# Nanobody substitutions against a DUF309 domain-containing protein

Target, a DUF309 domain-containing protein from Bacillales: MKSSYHPLYVEFFKCYHREEYWEAHEVLEELWQTQRENDFYHGLIQIAAIMHQLKRGKVRGARKLADSAFRYLTPFAPSKDGVAVDEVLAWLKKCLELLPEGIEKMDPGKVEQLGIGTCRLPAL

Starting nanobody (both chains are numbered sequentially): EVQLLESGGGEVQPGGSLRLSCAASGFTFSDYYMSWYRQAPGKQREWVSTIDYDGITFYAESVKGRFTISRDNAKNTLYLQMSSLRAEDTAVYYCAKLGIRRGGRREYKISWGQGTLVTVKP

This is the structural model for those sequences.
């Protein structure tokens, strides 16, 4: 019998892999509101928010979210509920190292050239 | 207006069984994921079980094998069959309509019933 995750948790990853980052954010936010002390859900919500901001060239917002997500997710290393948290944390450090300070927005094509890539999350 | 009305709670001895019902109205019941949650005194609300619009079921580990969620779309009713009840199952049980619906449009909001009390006493 397959392990059973909450269906909103599963739906988050489905939305995320379809690159529907706003939708992914809203799906897991709905679940998180039933468990507001769940920092793991909170951090994953911010991963989707970062991807959304990067696609829109909003580098200041993405940087702030990366700092916050790193703090929320650190306690769950090395992994939790199918997520390789160590890999997510490494990706977040890459965001914090490569995203420029002092500007709010840059061309999305130039953000892509920074080489940050997509945060890898599991297919559940 | 979404309305969810739970019933079937009561007092039961350990090892006993109860069946909870949730009468739903104000939305197209068959299009939505439906869930049971519970909240014990002094604790945070906890997910129990979910059934999707195609009848696929999901269970929290603490209730898997003991509880069975089901739905009757013709009667707009959600059920939770509880067996092998334990003291730790004592809680107010809530029916919930999730924001996931058939057809891709999402509402981003969980709707809650008022709850029904289940007490497991030796």
């Amino acid at each position: 019998m397959k392990s059973s995750y909450h269906p909103l948790y599963v739906e988050f990853f489905k939305c995320y892999h379809r690159e529907e980052y706003w939708e992914a954010h809203e799906v897991l936010e709905e679940l998180w509101q039933t468990q507001r002390e769940n920092d793991f859900y909170h951090g994953l919500i911010q991963i989707a928010a970062i991807m959304h901001q990067l696609k829109r060239g909003k580098v200041r917002g993405a940087r702030k979210l990366a700092d916050s997500a790193f703090r929320y997710l650190t306690p769950f290393a090395p992994s939790k509920d199918g997520v390789a948290v160590d890999e997510v944390l490494a990706w977040l450090k890459k965001c914090l190292e490569l995203l420029p300070e002092g500007i709010e927005k840059m061309d999305p094509g130039k953000v892509e050239q920074l080489g940050i890539g997509t945060c890898r999350l599991p297919a559940l | 207006e979404v309305q969810l009305l739970e019933s079937g709670g009561g007092e039961v001895q350990p090892g006993g069984s109860l069946r909870l019902s949730c009468a739903a109205s104000g939305f197209t019941f068959s299009d939505y994921y439906m869930s049971w949650y519970r909240q014990a005194p002094g604790k945070q609300r906890e997910w129990v079980s979910t059934i999707d619009y195609d009848g696929i079921t999901f269970y929290a580990e603490s209730v898997k094998g003991r509880f069975t969620i089901s739905r009757d779309n013709a009667k707009n009713t959600l059920y939770l069959q509880m067996s092998s009840l334990r003291a730790e199952d004592t809680a107010v049980y809530y029916c919930a309509k999730l924001g996931i619906r058939r057809g891709g449009r999402r509402e981003y909001k969980i709707s809650w019933g008022q709850g029904t009390l289940v007490t497991v006493k030796p």

All structures and effects on binding here are computed estimates, and none has been tested by experiment.

1. Scoring of the binder substitutions p.Arg106Lys and p.Tyr108Val places predicted binding below that of the reference, the best design so far and initially the starting nanobody. In CDR3, Arg106 forms salt bridges with target Glu23 and Glu30, while Tyr108 hydrogen-bonds to target Glu23 and rests on Glu26. The candidate has no reliable pose. Lysine keeps the charge with less reach and valine lacks the ring and hydroxyl, so either could be responsible.

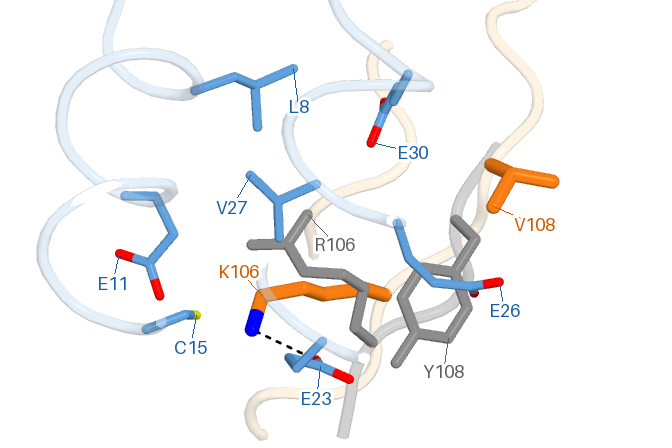
p.Arg106Lys and p.Tyr108Val near target Glu23, Glu26 and Glu30, with old side chains gray, new ones orange and target residues blue. Here and below, any dashes link polar atoms that lie close in one sampled model; a bond that most other predictions lack is treated as absent in the text.

2. Swap in p.Phe58Leu and p.Ile110Ser and the nanobody ends up a far weaker predicted binder. In the reference, Phe58 in CDR2 lies against target Pro7, and Ile110 in CDR3 against target Glu30. Both substitutions remove nonpolar surface, which may be why the candidate cannot be placed with confidence.

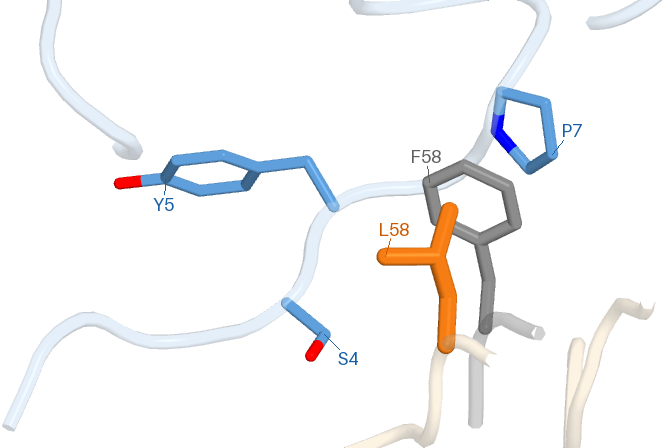
p.Phe58Leu near target Ser4, Tyr5 and Pro7.

3. The candidate is p.Arg106Met with p.Tyr108His. Predicted verdict: about neutral, and the reference stays. Met106 gives up the salt bridges but lies along target Leu8, Val27 and Glu30. His108 keeps the contact with target Glu26 and loses the hydrogen bond to Glu23. Packing by a long, flexible side chain can apparently stand in for charge pairing, at least in this combination.

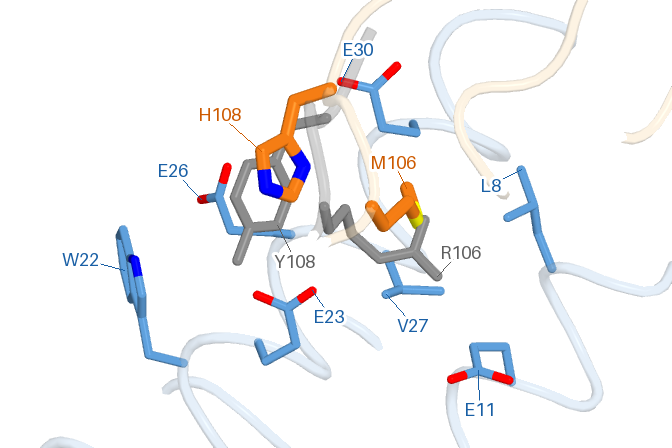
p.Arg106Met and p.Tyr108His near target Leu8, Glu26, Val27 and Glu30.

4. Per the model, p.Phe58Ser with p.Tyr108Phe probably impairs recognition of the target severely. Serine removes the ring that covers target Pro7, and phenylalanine lacks the hydroxyl that bonds to target Glu23. No dependable pose emerges, and the two effects cannot be separated.

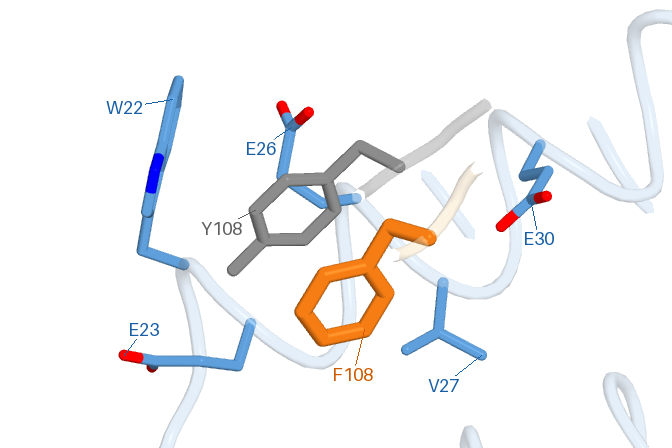
p.Tyr108Phe near target Trp22, Glu23 and Glu26.

5. In the p.Leu98Tyr variant, predicted recognition of the target is much poorer. Leu98 in CDR3 only grazes target His6, Pro7, Leu8 and Glu30. The candidate's placement is uncertain, but a rigid aromatic ring may be too bulky for the space that leucine occupies.

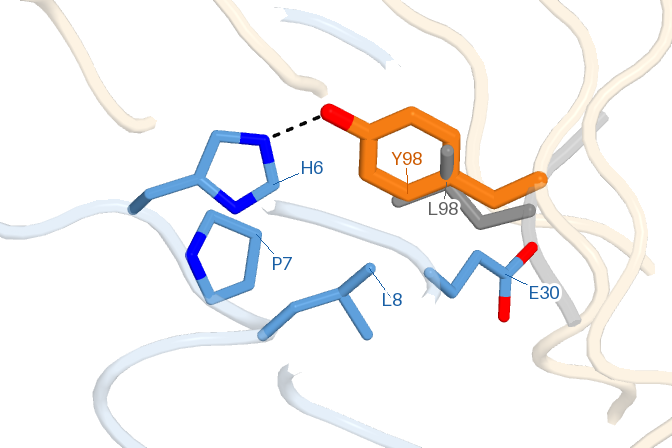
p.Leu98Tyr near target His6, Pro7, Leu8 and Glu30.

6. Scoring of p.Thr50Trp with p.Gly99Lys puts predicted binding far below the reference. Thr50 in CDR2 touches target Pro7, and the backbone of Gly99 in CDR3 hydrogen-bonds to target Glu30. The candidate has no convincing pose. Both substitutions add considerable bulk where the chains come close, so crowding at either site is plausible.

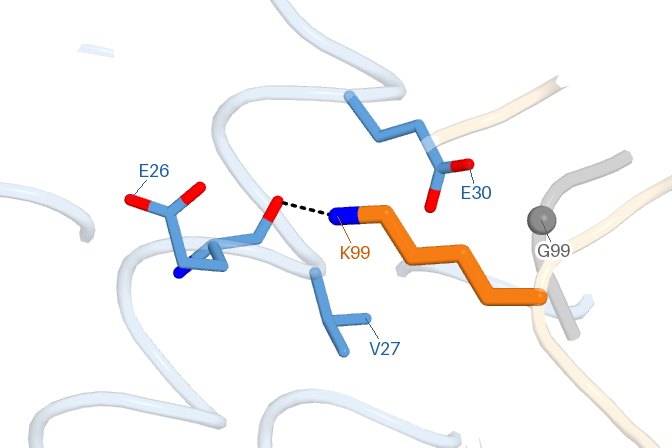
p.Gly99Lys near target Glu26, Val27 and Glu30.

7. Swap in p.Asp54Lys and the nanobody is expected to bind more weakly. Asp54 in CDR2 has no consistent contact with the target, and the candidate cannot be positioned reliably. The contacts do not explain the cost of this charge reversal.

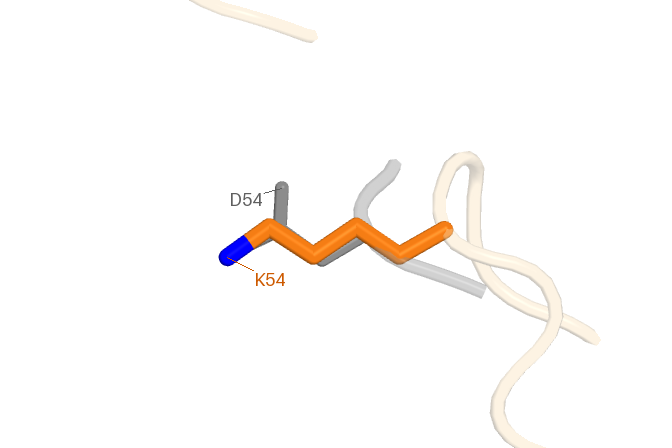
p.Asp54Lys, with no target residue close enough to draw.

8. The candidate is p.Leu98Lys. Predicted verdict: a large loss. Leucine's light contacts with target His6, Pro7, Leu8 and Glu30 give way to an unresolved pose. Lysine could in principle pair with the glutamate, but a charge is probably costly in this partly nonpolar setting.

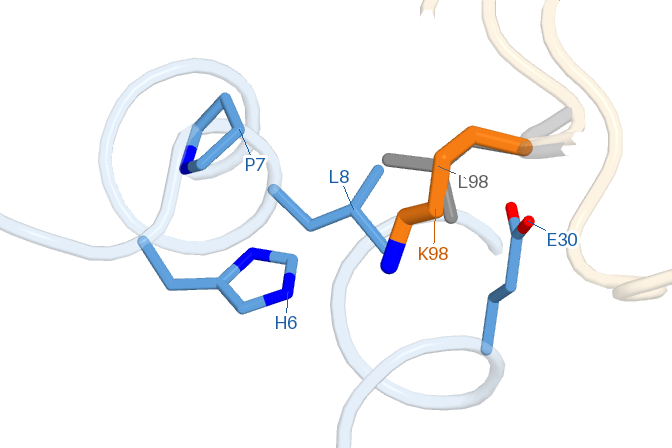
p.Leu98Lys laid onto the earlier design's pose, near target His6, Pro7, Leu8 and Glu30.

9. Per the model, p.Arg106Tyr probably weakens recognition greatly. Tyrosine cannot form the salt bridges to target Glu23 and Glu30, and no trustworthy pose is found. Since uncharged methionine is tolerated in candidate 3, the ring's shape is a likelier cause than loss of charge alone.

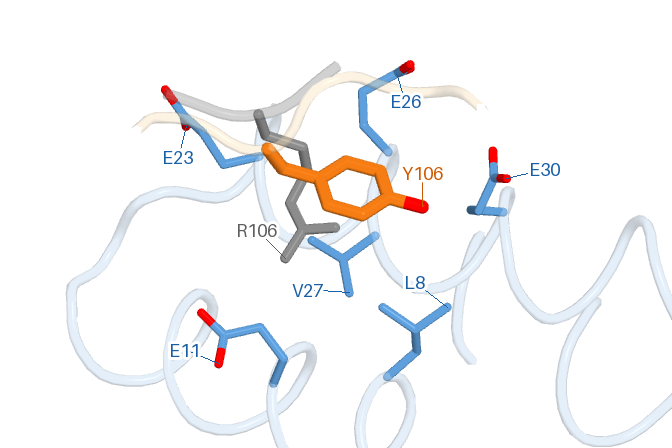
p.Arg106Tyr near target Glu23, Val27 and Glu30.

10. In the variant with p.Gly99Ile and p.Arg106Lys, modelled recognition is poorer. The pose is uncertain. A branched side chain at binder position 99 may disturb the backbone bond to target Glu30, while lysine may span target Glu23 and Glu30 less well than arginine. Both candidates with Lys106 fall short, but neither isolates it.

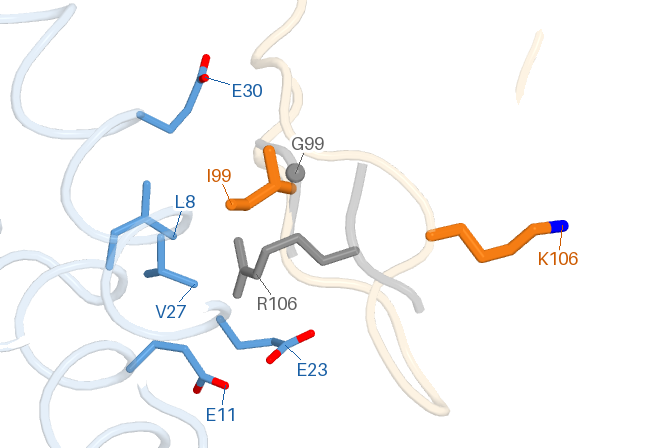
p.Gly99Ile and p.Arg106Lys near target Glu23, Val27 and Glu30.

11. Scoring of p.Phe58Trp with p.Lys109Tyr leaves predicted binding far below the reference. Binder Phe58 sits against target Pro7, whereas Lys109 in CDR3 only brushes target Glu30. The larger ring may fit the proline poorly, or a positive charge may be missed near the acidic helix. With no secure pose, both remain possible.

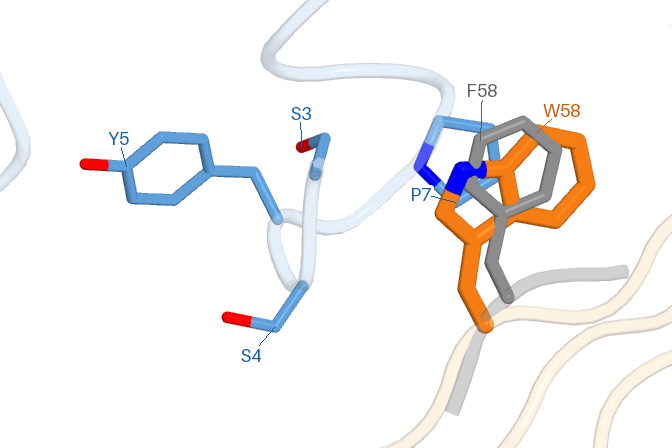
p.Phe58Trp near target Ser3, Ser4, Tyr5 and Pro7.

12. Swap in p.Tyr59Thr and the nanobody ends up a stronger predicted binder. Tyr59 in CDR2 makes only a glancing contact with target Ser4, while Thr59 forms a backbone-to-backbone hydrogen bond with target Ser3. The smaller side chain may let the target's N-terminal loop approach the binder's main chain. This candidate becomes the reference.

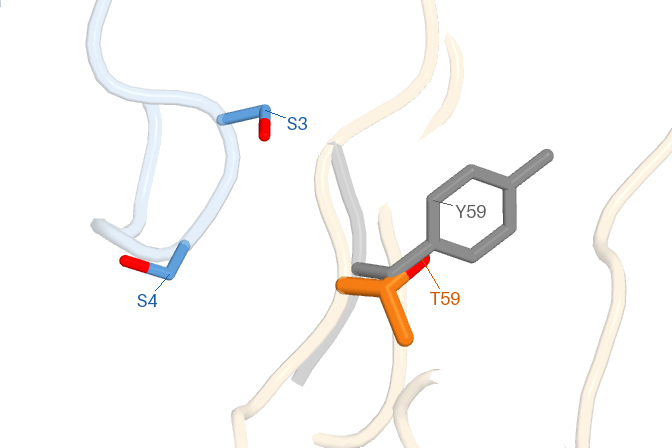
p.Tyr59Thr near target Ser3 and Ser4.

13. The candidate is p.Tyr33Leu. Predicted verdict: a large loss. Leu33 in CDR1 still touches target Pro7, as tyrosine does, but binder Tyr108 loses its packing against target Glu23. A flat ring may suit proline better than a branched chain, though these modest contact changes hardly explain the size of the drop.

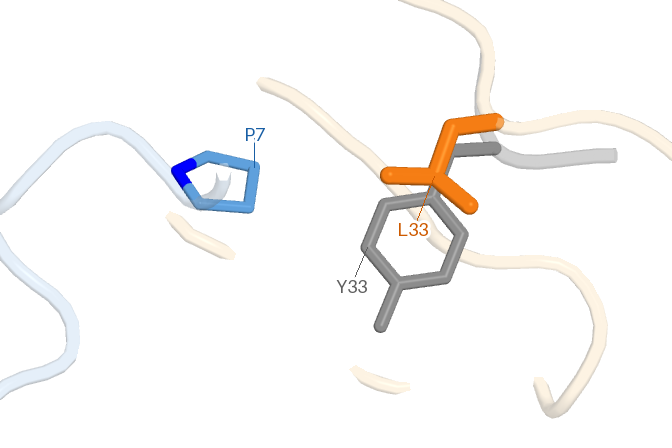
p.Tyr33Leu beside target Pro7.

14. Per the model, p.Tyr33His with p.Leu98Ile probably impairs recognition sharply. Histidine offers target Pro7 a smaller, more polar ring. Isoleucine moves the branch point toward the backbone where Leu98 skims target His6 and Glu30. Either could spoil the fit, and the candidate yields no reliable pose.

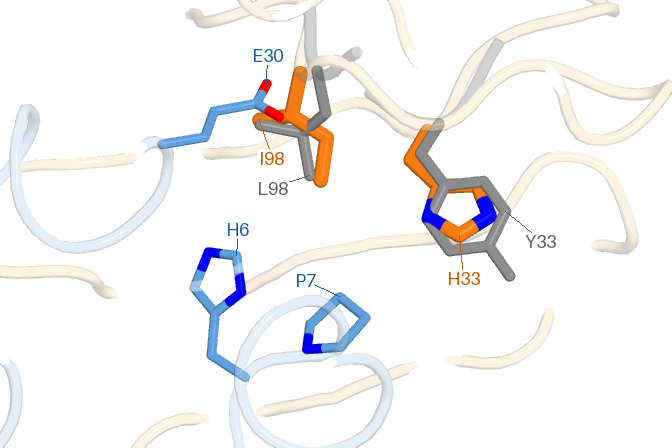
p.Tyr33His and p.Leu98Ile near target His6, Pro7 and Glu30.

15. In the p.Ile110Val variant, predicted recognition is better. Val110 keeps the contact with target Glu30 and adds one with Thr34. Binder Tyr108 gains a backbone hydrogen bond to target Gln33 and stops packing against Glu23. Removing one carbon while staying nonpolar seems to let CDR3 settle toward the end of this target helix. The substitution joins Thr59 in the reference.

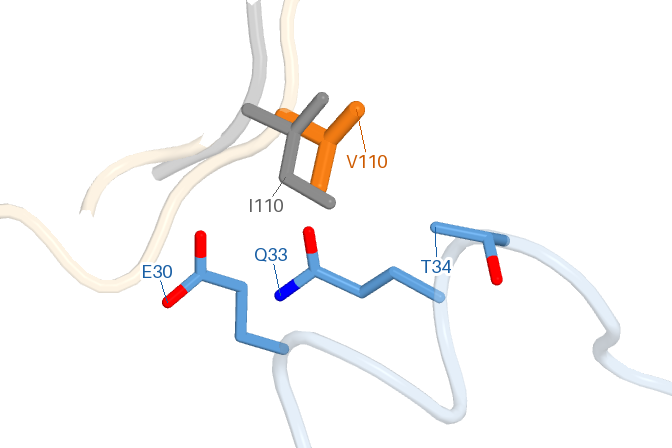
p.Ile110Val near target Glu30, Gln33 and Thr34.

16. Scoring of p.Ile100Thr places predicted binding above the reference. Ile100 in CDR3 rests on target Leu8, whereas Thr100 only lightly touches Leu8 and Glu30. Binder Val110 meanwhile gains contact with target Gln33. A smaller, polar residue may sit more comfortably beside the glutamate and ease packing further along the loop. This substitution is also carried forward.

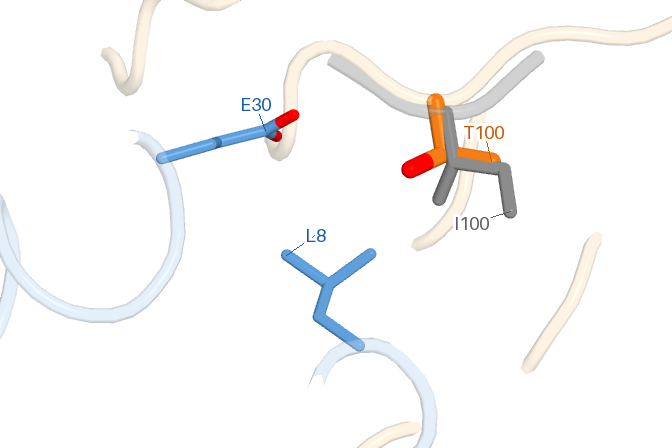
p.Ile100Thr near target Leu8 and Glu30.

17. Swap in p.Tyr33Ser and p.Phe58His and predicted binding ends up weaker. Binder His58 still meets target Pro7, but Ser33 has no lasting target contact. Thinner nonpolar cover over the proline is a plausible cause, although the share of each substitution is unknown. The reference is unchanged.

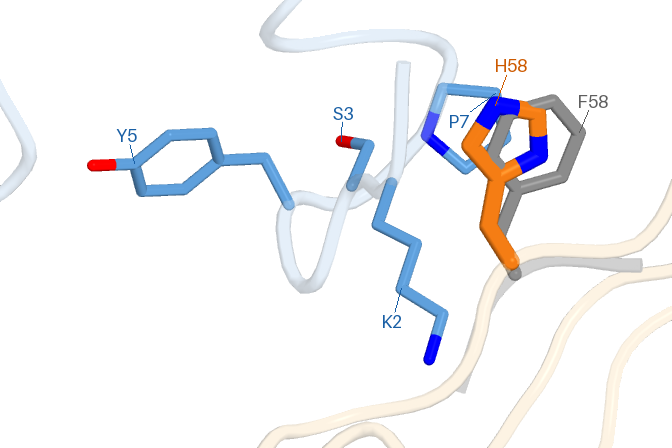
p.Phe58His near target Ser3, Tyr5 and Pro7.

18. The candidate is p.Thr59Tyr with p.Leu98Met. Predicted verdict: a gain, making it the reference. Restoring Tyr59 trades the backbone bond with target Ser3 for a faint contact with Ser4. Met98 keeps leucine's light touch on target His6, Leu8 and Glu30 and also reaches Thr34. Binder Trp47 shifts its packing from target Ser4 to Pro7, which binder Tyr33 leaves. Binder Glu61 now meets target Ser4, and binder Thr100 gains a backbone hydrogen bond to target Glu30. Flexible methionine may permit this rearrangement, but it is not tested alone.

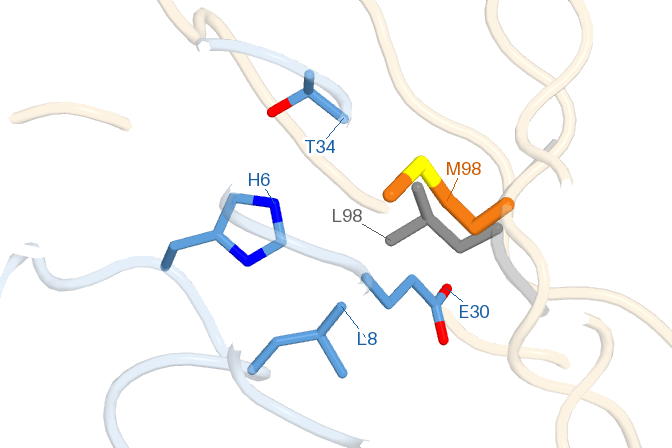
p.Leu98Met near target His6, Leu8, Glu30 and Thr34.

Candidate 18 is the best design overall, with a confidently modelled interface and far better predicted binding than the start. It carries p.Leu98Met, p.Ile100Thr and p.Ile110Val, with position 59 back to tyrosine.

Final sequence: EVQLLESGGGEVQPGGSLRLSCAASGFTFSDYYMSWYRQAPGKQREWVSTIDYDGITFYAESVKGRFTISRDNAKNTLYLQMSSLRAEDTAVYYCAKMGTRRGGRREYKVSWGQGTLVTVKP

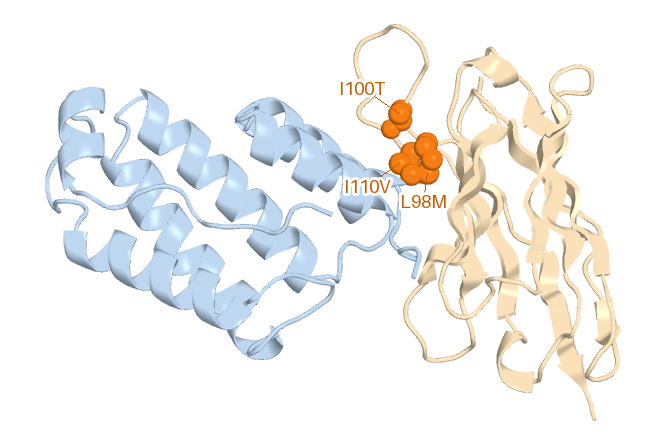
The final complex, with the target pale blue, the binder pale orange and side chains that differ from the start as orange spheres.

The predictions favor a binder that covers target Pro7 and follows the helix from target Glu23 to Thr34. Binder Trp47, Thr50 and Phe58 surround the proline with aromatic rings and a small side chain, while binder Glu61 hydrogen-bonds to target Ser4. The binder's framework aromatics Tyr37 and Trp112 rest on target Thr34, and Tyr37 also bonds to target His6.

Along the helix, the models favor small CDR3 residues and backbone hydrogen bonds: binder Gly99 and Thr100 engage target Glu30, and Val110 joins the larger Tyr108 in bonding to target Gln33. Binder position 106 suits arginine, which pairs with target Glu23 and Glu30, although methionine is tolerated alongside His108. Position 98 suits leucine or methionine despite its light contacts.

The predictions argue against tyrosine or lysine at binder position 98, tyrosine at 106, leucine at 33 and lysine at 54. Replacing Phe58 or enlarging Gly99 also looks unfavorable, though that evidence comes only from paired substitutions.